The binder covers a mostly helical surface of a tetratricopeptide repeat protein from an unclassified Limnospira, where leucines and a tryptophan lie among polar and charged side chains. It is a 78-residue minibinder that meets this surface with its first and third helices.

Target sequence: LASSWGVLGDIQRNRGNWDEAERLYQQSLALRTELGDRSGMAESWGQLGDIQRLRGNWDEAERLFQQSLALSTELGDRAGMASSWGVLGDIQRNRGNWEEAERLYQQC

Starting binder: SDEMIERLFKLFKKIFKEDFEAEGVEIPEEELKRRFEKDFRKLFKELEKQPELSQSQRVDKVAEVMIKIFETIVEEKQ

Computed backbone of the complex, before any changes:
């Protein structure tokens, strides 16, 4: 259950404990990186990006989801790519960049 | 591999440093390393028998053992 750290992170995020959720996701990312779990790394970057999005840190959220998207693309993980495109579109929409948001949504 | 176990031990110390402090637990590094290496050599032997496991499942097993090591030490100090 290293989904243990991921699941605990999700629980803390849902409780509003975003600093603790971030810590747990960072621990999961570090372990996945050490063990070469690249699909898990993409997941962890998305989870960290989601925390930044909840905090309103749009630049950092975008950076993290772009990292997740880049790795999902390298791995051929179309579900991960679609998820990242959706969230990146949401970020651009919240910034008022509607043309870029539309382009990202169309890639889903 | 012994090299992978050493890297994982460094990561374990980093991950659980604040958790040990919060529990008020002090443990000599040599003893912590001995316990860690023993449990991880056992884990890696078990994982060698299960080549079908995905890398994500292997990560789950590693995290599980790290958490158990931490919890066991904290329980011993209670």
């Amino acid at each position: 259950l290293a989904s243990s750290w991921g699941v605990l992170g999700d629980i803390q995020r849902n409780r509003g404990n975003w600093d603790e959720a971030e810590r747990l996701y960072q621990q999961s990312l570090a372990l996945r990186t050490e063990l070469g779990d690249r699909s898990g790394m993409a997941e962890s970057w998305g989870q960290l990006g989601d925390i930044q999005r909840l905090r309103g840190n749009w630049d950092e959220a975008e950076r993290l989801f772009q990292q997740s998207l880049a790795l999902s693309t390298e791995l051929g993980d179309r579900a991960g790519m679609a998820s990242s495109w959706g969230v990146l579109g949401d970020i651009q929409r919240n910034r008022g960049n509607w043309e870029e948001a539309e382009r990202l949504y169309q890639q889903c | 591999s012994d090299e992978m176990i050493e890297r994982l031990f460094k990561l374990f110390k980093k991950i659980f440093k604040e958790d040990f402090e919060a529990e008020g637990v002090e443990i000599p590094e040599e003893e912590l390393k001995r316990r860690f290496e023993k449990d991880f050599r056992k884990l890696f032997k078990e994982l060698e028998k299960q080549p079908e496991l995905s890398q994500s499942q292997r990560v789950d097993k590693v995290a599980e053992v790290m958490i158990k090591i931490f919890e066991t030490i904290v329980e011993e100090k209670q």

All structures and binding outcomes here are computational predictions rather than experimental measurements. Each candidate is compared with the parent sequence, the best design up to that point. Mutations are always in the binder.

## Candidate 1: V59A

V59A ranks lower than the parent sequence. The valine nestles among target L31, R32, L35 and D37, whereas alanine only grazes this region and loses R32. The smaller side chain probably leaves the space underfilled, so valine stays.

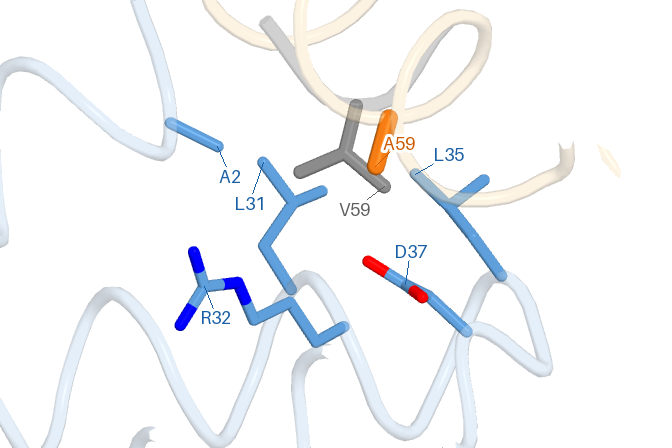
V59A near target L31, R32, L35 and D37, with the old side chain gray, the new one orange and target residues blue. Dashes in these pictures mark polar contacts in a single prediction; only those that persist from model to model count as bonds in the text.

## Candidate 2: R7K and E64R

R7K with E64R underperforms in silico. Lysine still touches target E34 but loses arginine's salt bridge, a plausible cost, since arginine has longer reach and more hydrogen-bond donors. Position 64 skims target L1 either way. Neither mutation is kept.

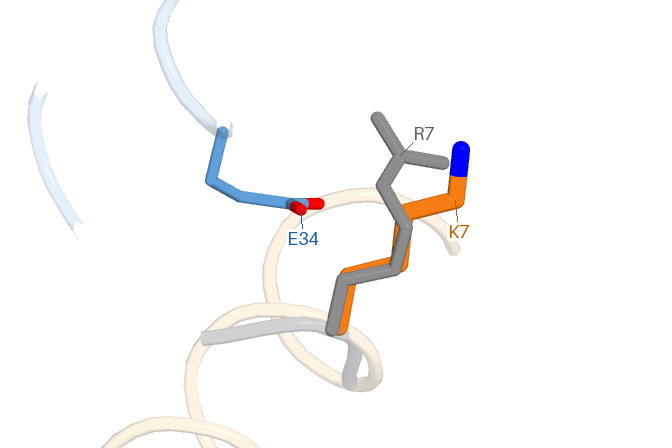
R7K beside target E34.

## Candidate 3: F16Y, A63Q and E64K

Together, F16Y, A63Q and E64K rank higher and form the new parent sequence. Alanine 63 touches only target W5; glutamine also reaches S4 and L31 and hydrogen-bonds to the W5 backbone. Y16 meets W5 more lightly than phenylalanine does, and K64 just brushes target S3. Glutamine is the likeliest contributor, though its effect is not isolated.

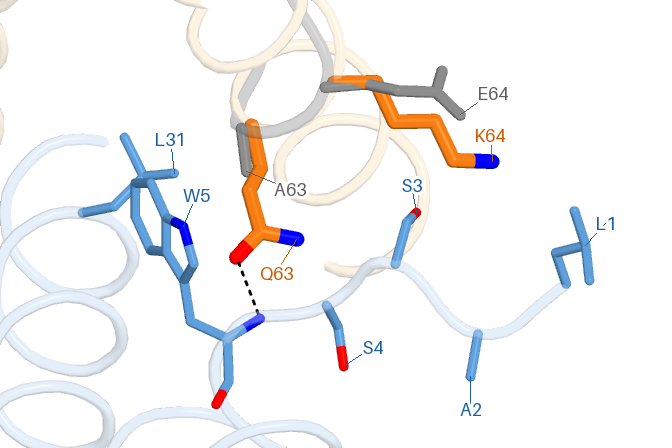
A63Q and E64K near target L1, S3, S4, W5 and L31.

## Candidate 4: R7Q and L8E

R7Q plus L8E ranks far lower and is dropped. The variant cannot be placed reliably on the target, so its contacts are unknown. Chemically, it removes the charge that pairs with target E34 and puts an acid near E34, L31 and L35; either could be unfavorable.

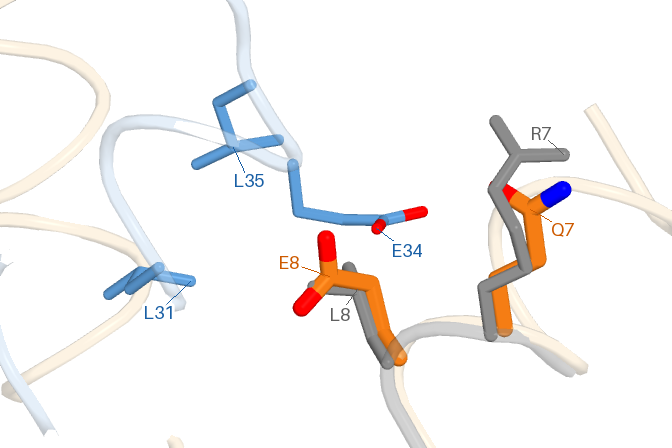
R7Q and L8E, laid onto the parent's pose, near target L31, E34 and L35.

## Candidate 5: D60E and K64E

The pair D60E and K64E outperforms the parent sequence in silico and is carried forward. Position 60 has no consistent target contact before or after, and restoring glutamate at 64 removes a faint touch on target S3. The contacts do not explain the gain.

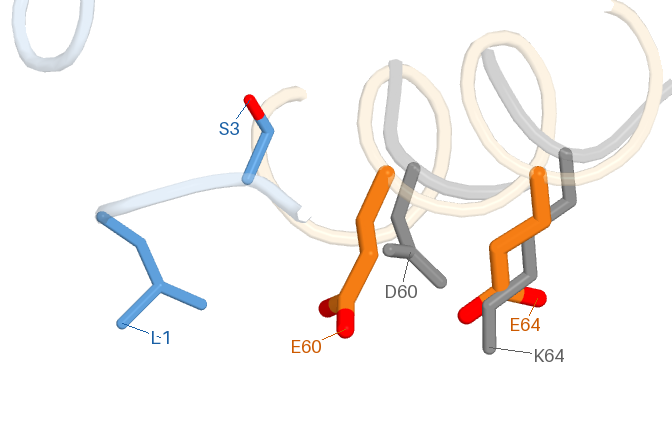
D60E and K64E, with target L1 and S3.

## Candidate 6: Q55L

With Q55L, the design ranks higher and becomes the parent sequence. Leucine gives up glutamine's hydrogen bond to the target L35 backbone but still rests against D37. Elsewhere, binder R7 gains a hydrogen bond to the target E34 backbone and binder E60 meets target S4, while some side-chain packing is lost. The benefit may come from this resettling.

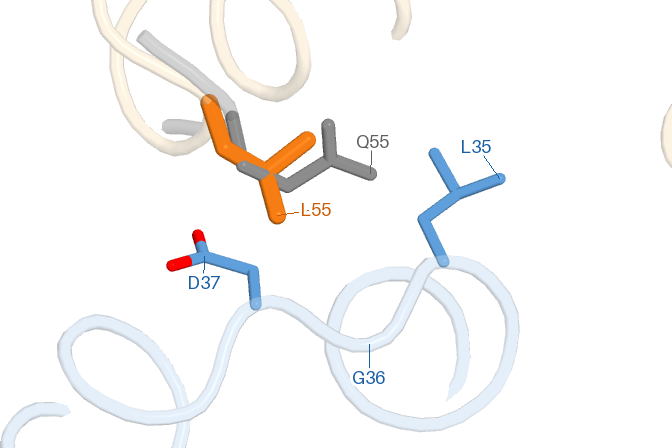
Q55L beside target L35, G36 and D37.

## Candidate 7: E60Y and M66W

E60Y combined with M66W ranks lower and is set aside. Tyrosine touches target S4 as glutamate does, and tryptophan adds L31 to methionine's contact with target W5. However, binder Q63 loses L31, M4 loses L35 and R7 loses its backbone hydrogen bond, suggesting that the added bulk displaces neighbors.

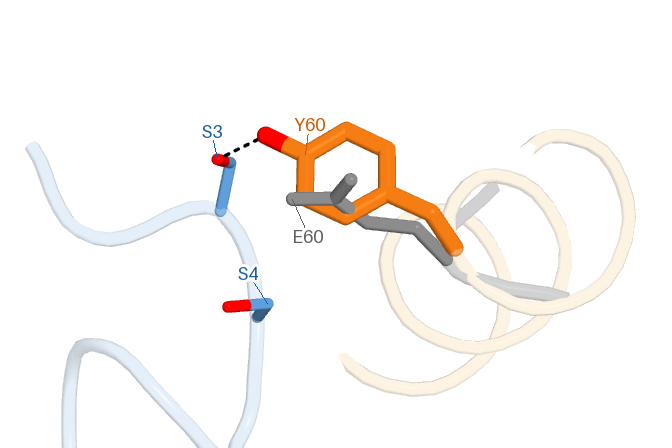
E60Y near target S3 and S4.

## Candidate 8: S56D, V59L and Q63Y

S56D, V59L and Q63Y underperform by a wide margin in silico, and none is retained. No dependable binding arrangement emerges. In the parent, S56 hydrogen-bonds to target D37 and S39, and Q63 to target S28 and the W5 backbone. Aspartate could repel D37, while the larger residues at 59 and 63 could crowd target L31.

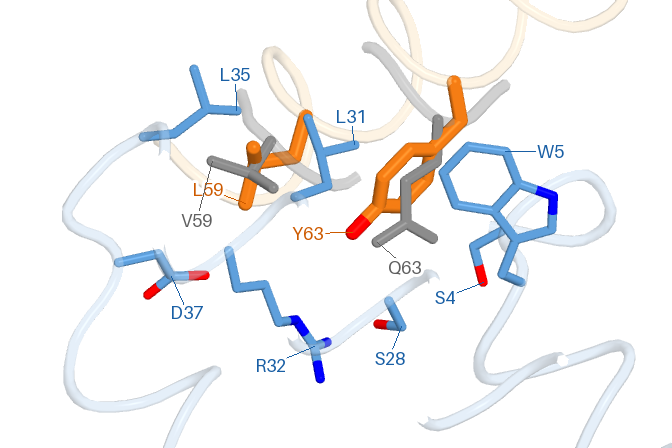
V59L and Q63Y near target W5, S28, L31, R32 and L35.

## Candidate 9: L8F and L11Y

L8F with L11Y ranks far lower, leaving the parent sequence in place. Phenylalanine adds target L31 to the contact with L35. Tyrosine leaves target E34, reaches W5 and A30, and hydrogen-bonds to the Q27 and L31 backbones. Yet binder M4 loses L35 and R7 loses its backbone bond, so the rings may shift the first helix unfavorably.

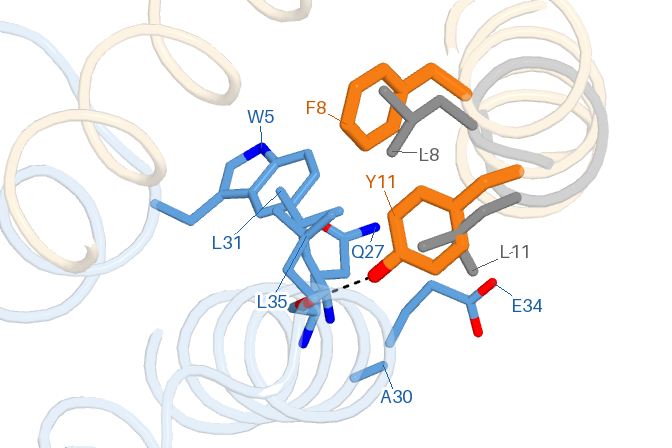
L8F and L11Y against target W5, Q27, A30, L31 and L35.

## Candidate 10: Q63K

On its own, Q63K ranks far lower and is discarded. Lysine keeps the hydrogen bond to target S28 but loses the one to the W5 backbone and brings positive charge close to target R32. Binder R7, Y16 and S56 also lose hydrogen bonds. The site appears to prefer a neutral amide, which can both donate and accept.

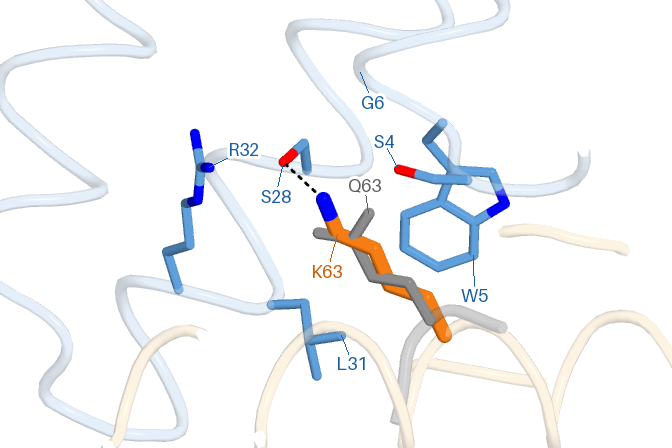
Q63K among target W5, S28, L31 and R32.

## Candidate 11: S56T

S56T ranks about level with the parent sequence, which keeps its serine. Threonine preserves the hydrogen bond to target D37 but not to S39, while binder E60 leaves target S4 and nears the like-charged target E43. The S39 bond seems dispensable.

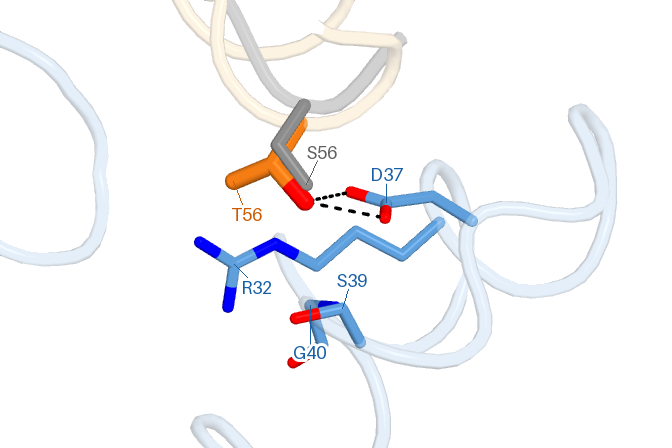
S56T beside target D37 and S39.

## Candidate 12: L8V, V59H and Q63M

The combination of L8V, V59H and Q63M greatly underperforms in silico and is not adopted. Position 8 trades target L35 for L31. Histidine hydrogen-bonds to target D37 but loses valine's contacts with L31 and R32. Methionine touches more of the target than glutamine but forfeits its hydrogen bonds. Any of these could contribute.

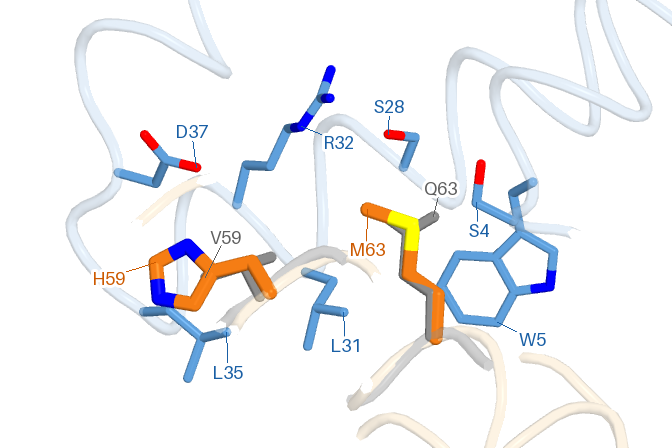
V59H and Q63M near target W5, S28, L31, R32 and D37.

## Candidate 13: E60H and Q63I

E60H and Q63I together rank far lower, so both are dropped. Histidine maintains the contact with target S4. Isoleucine lies against target S4, W5 and L31, but its side chain cannot hydrogen-bond to S28 or the W5 backbone, which may account for the decline. Binder L8 also loses target L35.

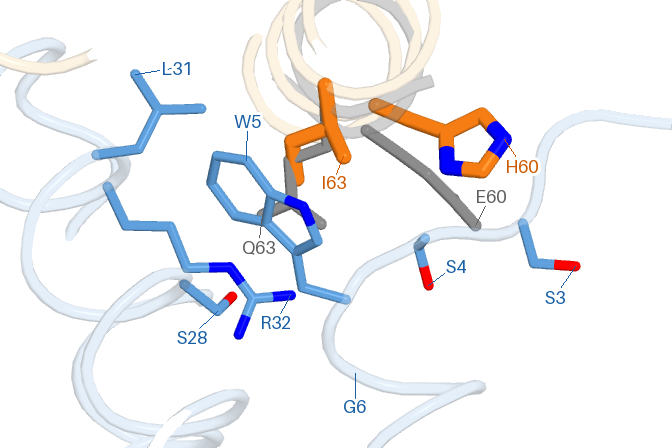
E60H and Q63I near target S4, W5, S28 and L31.

## Candidate 14: L11Y and I15K

The variant with L11Y and I15K ranks far lower, and the parent sequence stands. Tyrosine again leaves target E34 and bonds to the L31 backbone. Isoleucine 15 covers target W5 and Q27, whereas lysine only grazes Q27 and A30. Lost nonpolar cover on W5 may outweigh a new salt bridge between binder E60 and target R32.

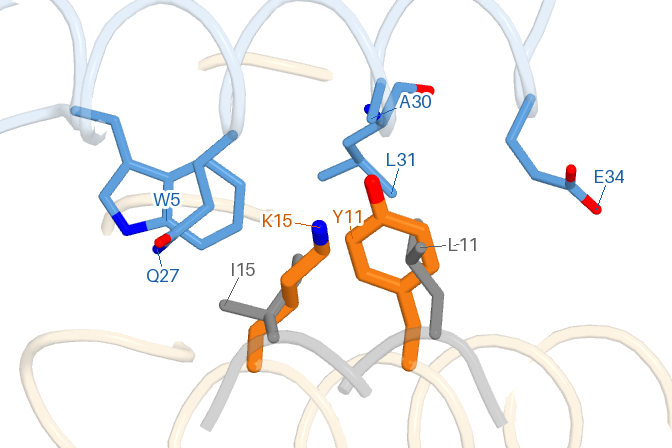
L11Y and I15K near target W5, Q27, A30 and L31.

## Candidate 15: Q63P

Q63P underperforms heavily in silico, and glutamine remains. Proline touches target S4, W5 and L31 but makes neither of glutamine's hydrogen bonds, and it may distort the third helix. Binder Y16 also parts from W5, and I67 from S4.

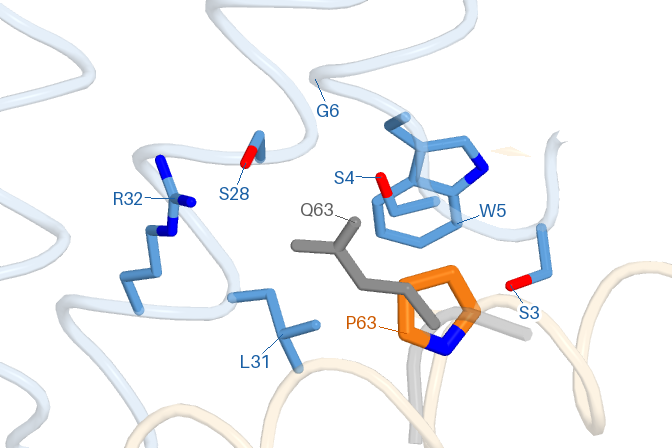
Q63P beside target S4, W5, S28 and L31.

## Candidate 16: I67A

I67A ranks lower and is not kept. Isoleucine leans on target S4 and W5, while alanine reaches neither consistently, and binder R7, Y16 and S56 lose hydrogen bonds. A larger nonpolar side chain probably helps seat this end of the helix.

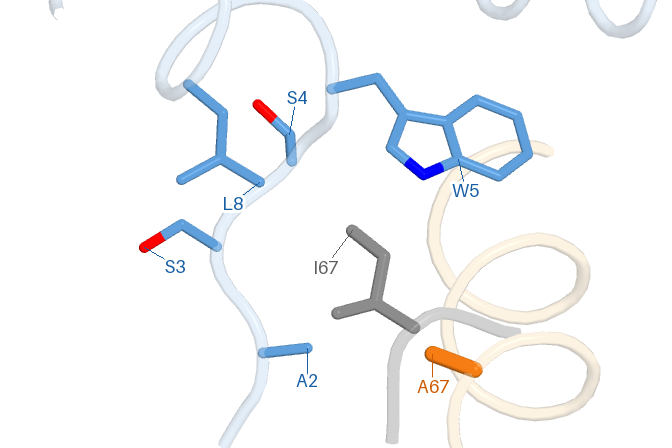
I67A near target S4 and W5.

## The resulting design

The best design overall is candidate 6, which carries F16Y, Q55L, D60E and A63Q, with position 64 back at glutamate. It ranks far higher than the start, and its interface is predicted with confidence.

Final binder: SDEMIERLFKLFKKIYKEDFEAEGVEIPEEELKRRFEKDFRKLFKELEKQPELSLSQRVEKVQEVMIKIFETIVEEKQ

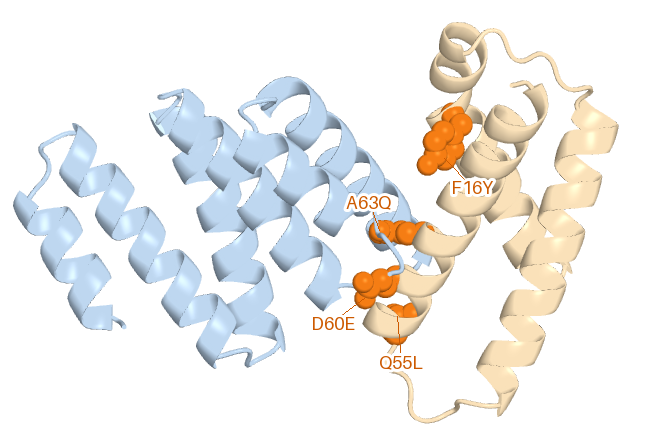
The final complex, with the target pale blue, the binder pale orange and side chains that differ from the start as orange spheres.

## What this target wants

The predictions favor nonpolar cover over two neighboring patches. Target L31 and L35 take aliphatic side chains from binder M4, L8, L11, V59 and V62, while target W5 is surrounded by binder I15, Y16, M66 and I67. Between them, glutamine at 63 supplies both packing and hydrogen bonds, to target S28 and the W5 backbone. Every design that replaces this glutamine ranks far lower.

At the edges, the modelled interface pairs binder R7 with target E34 and binder D19 with target R23, although D19 is never varied. Target D37 suits a small hydroxyl side chain at 56 and leucine at 55.

The predictions disfavor shrinking V59 or I67 to alanine and placing lysine or proline at 63. Less certainly, because these changes are tested only in combination, they also disfavor replacing R7, adding charge at 8 or 15, placing an acid at 56, and introducing aromatic rings at 8, 11 or 66.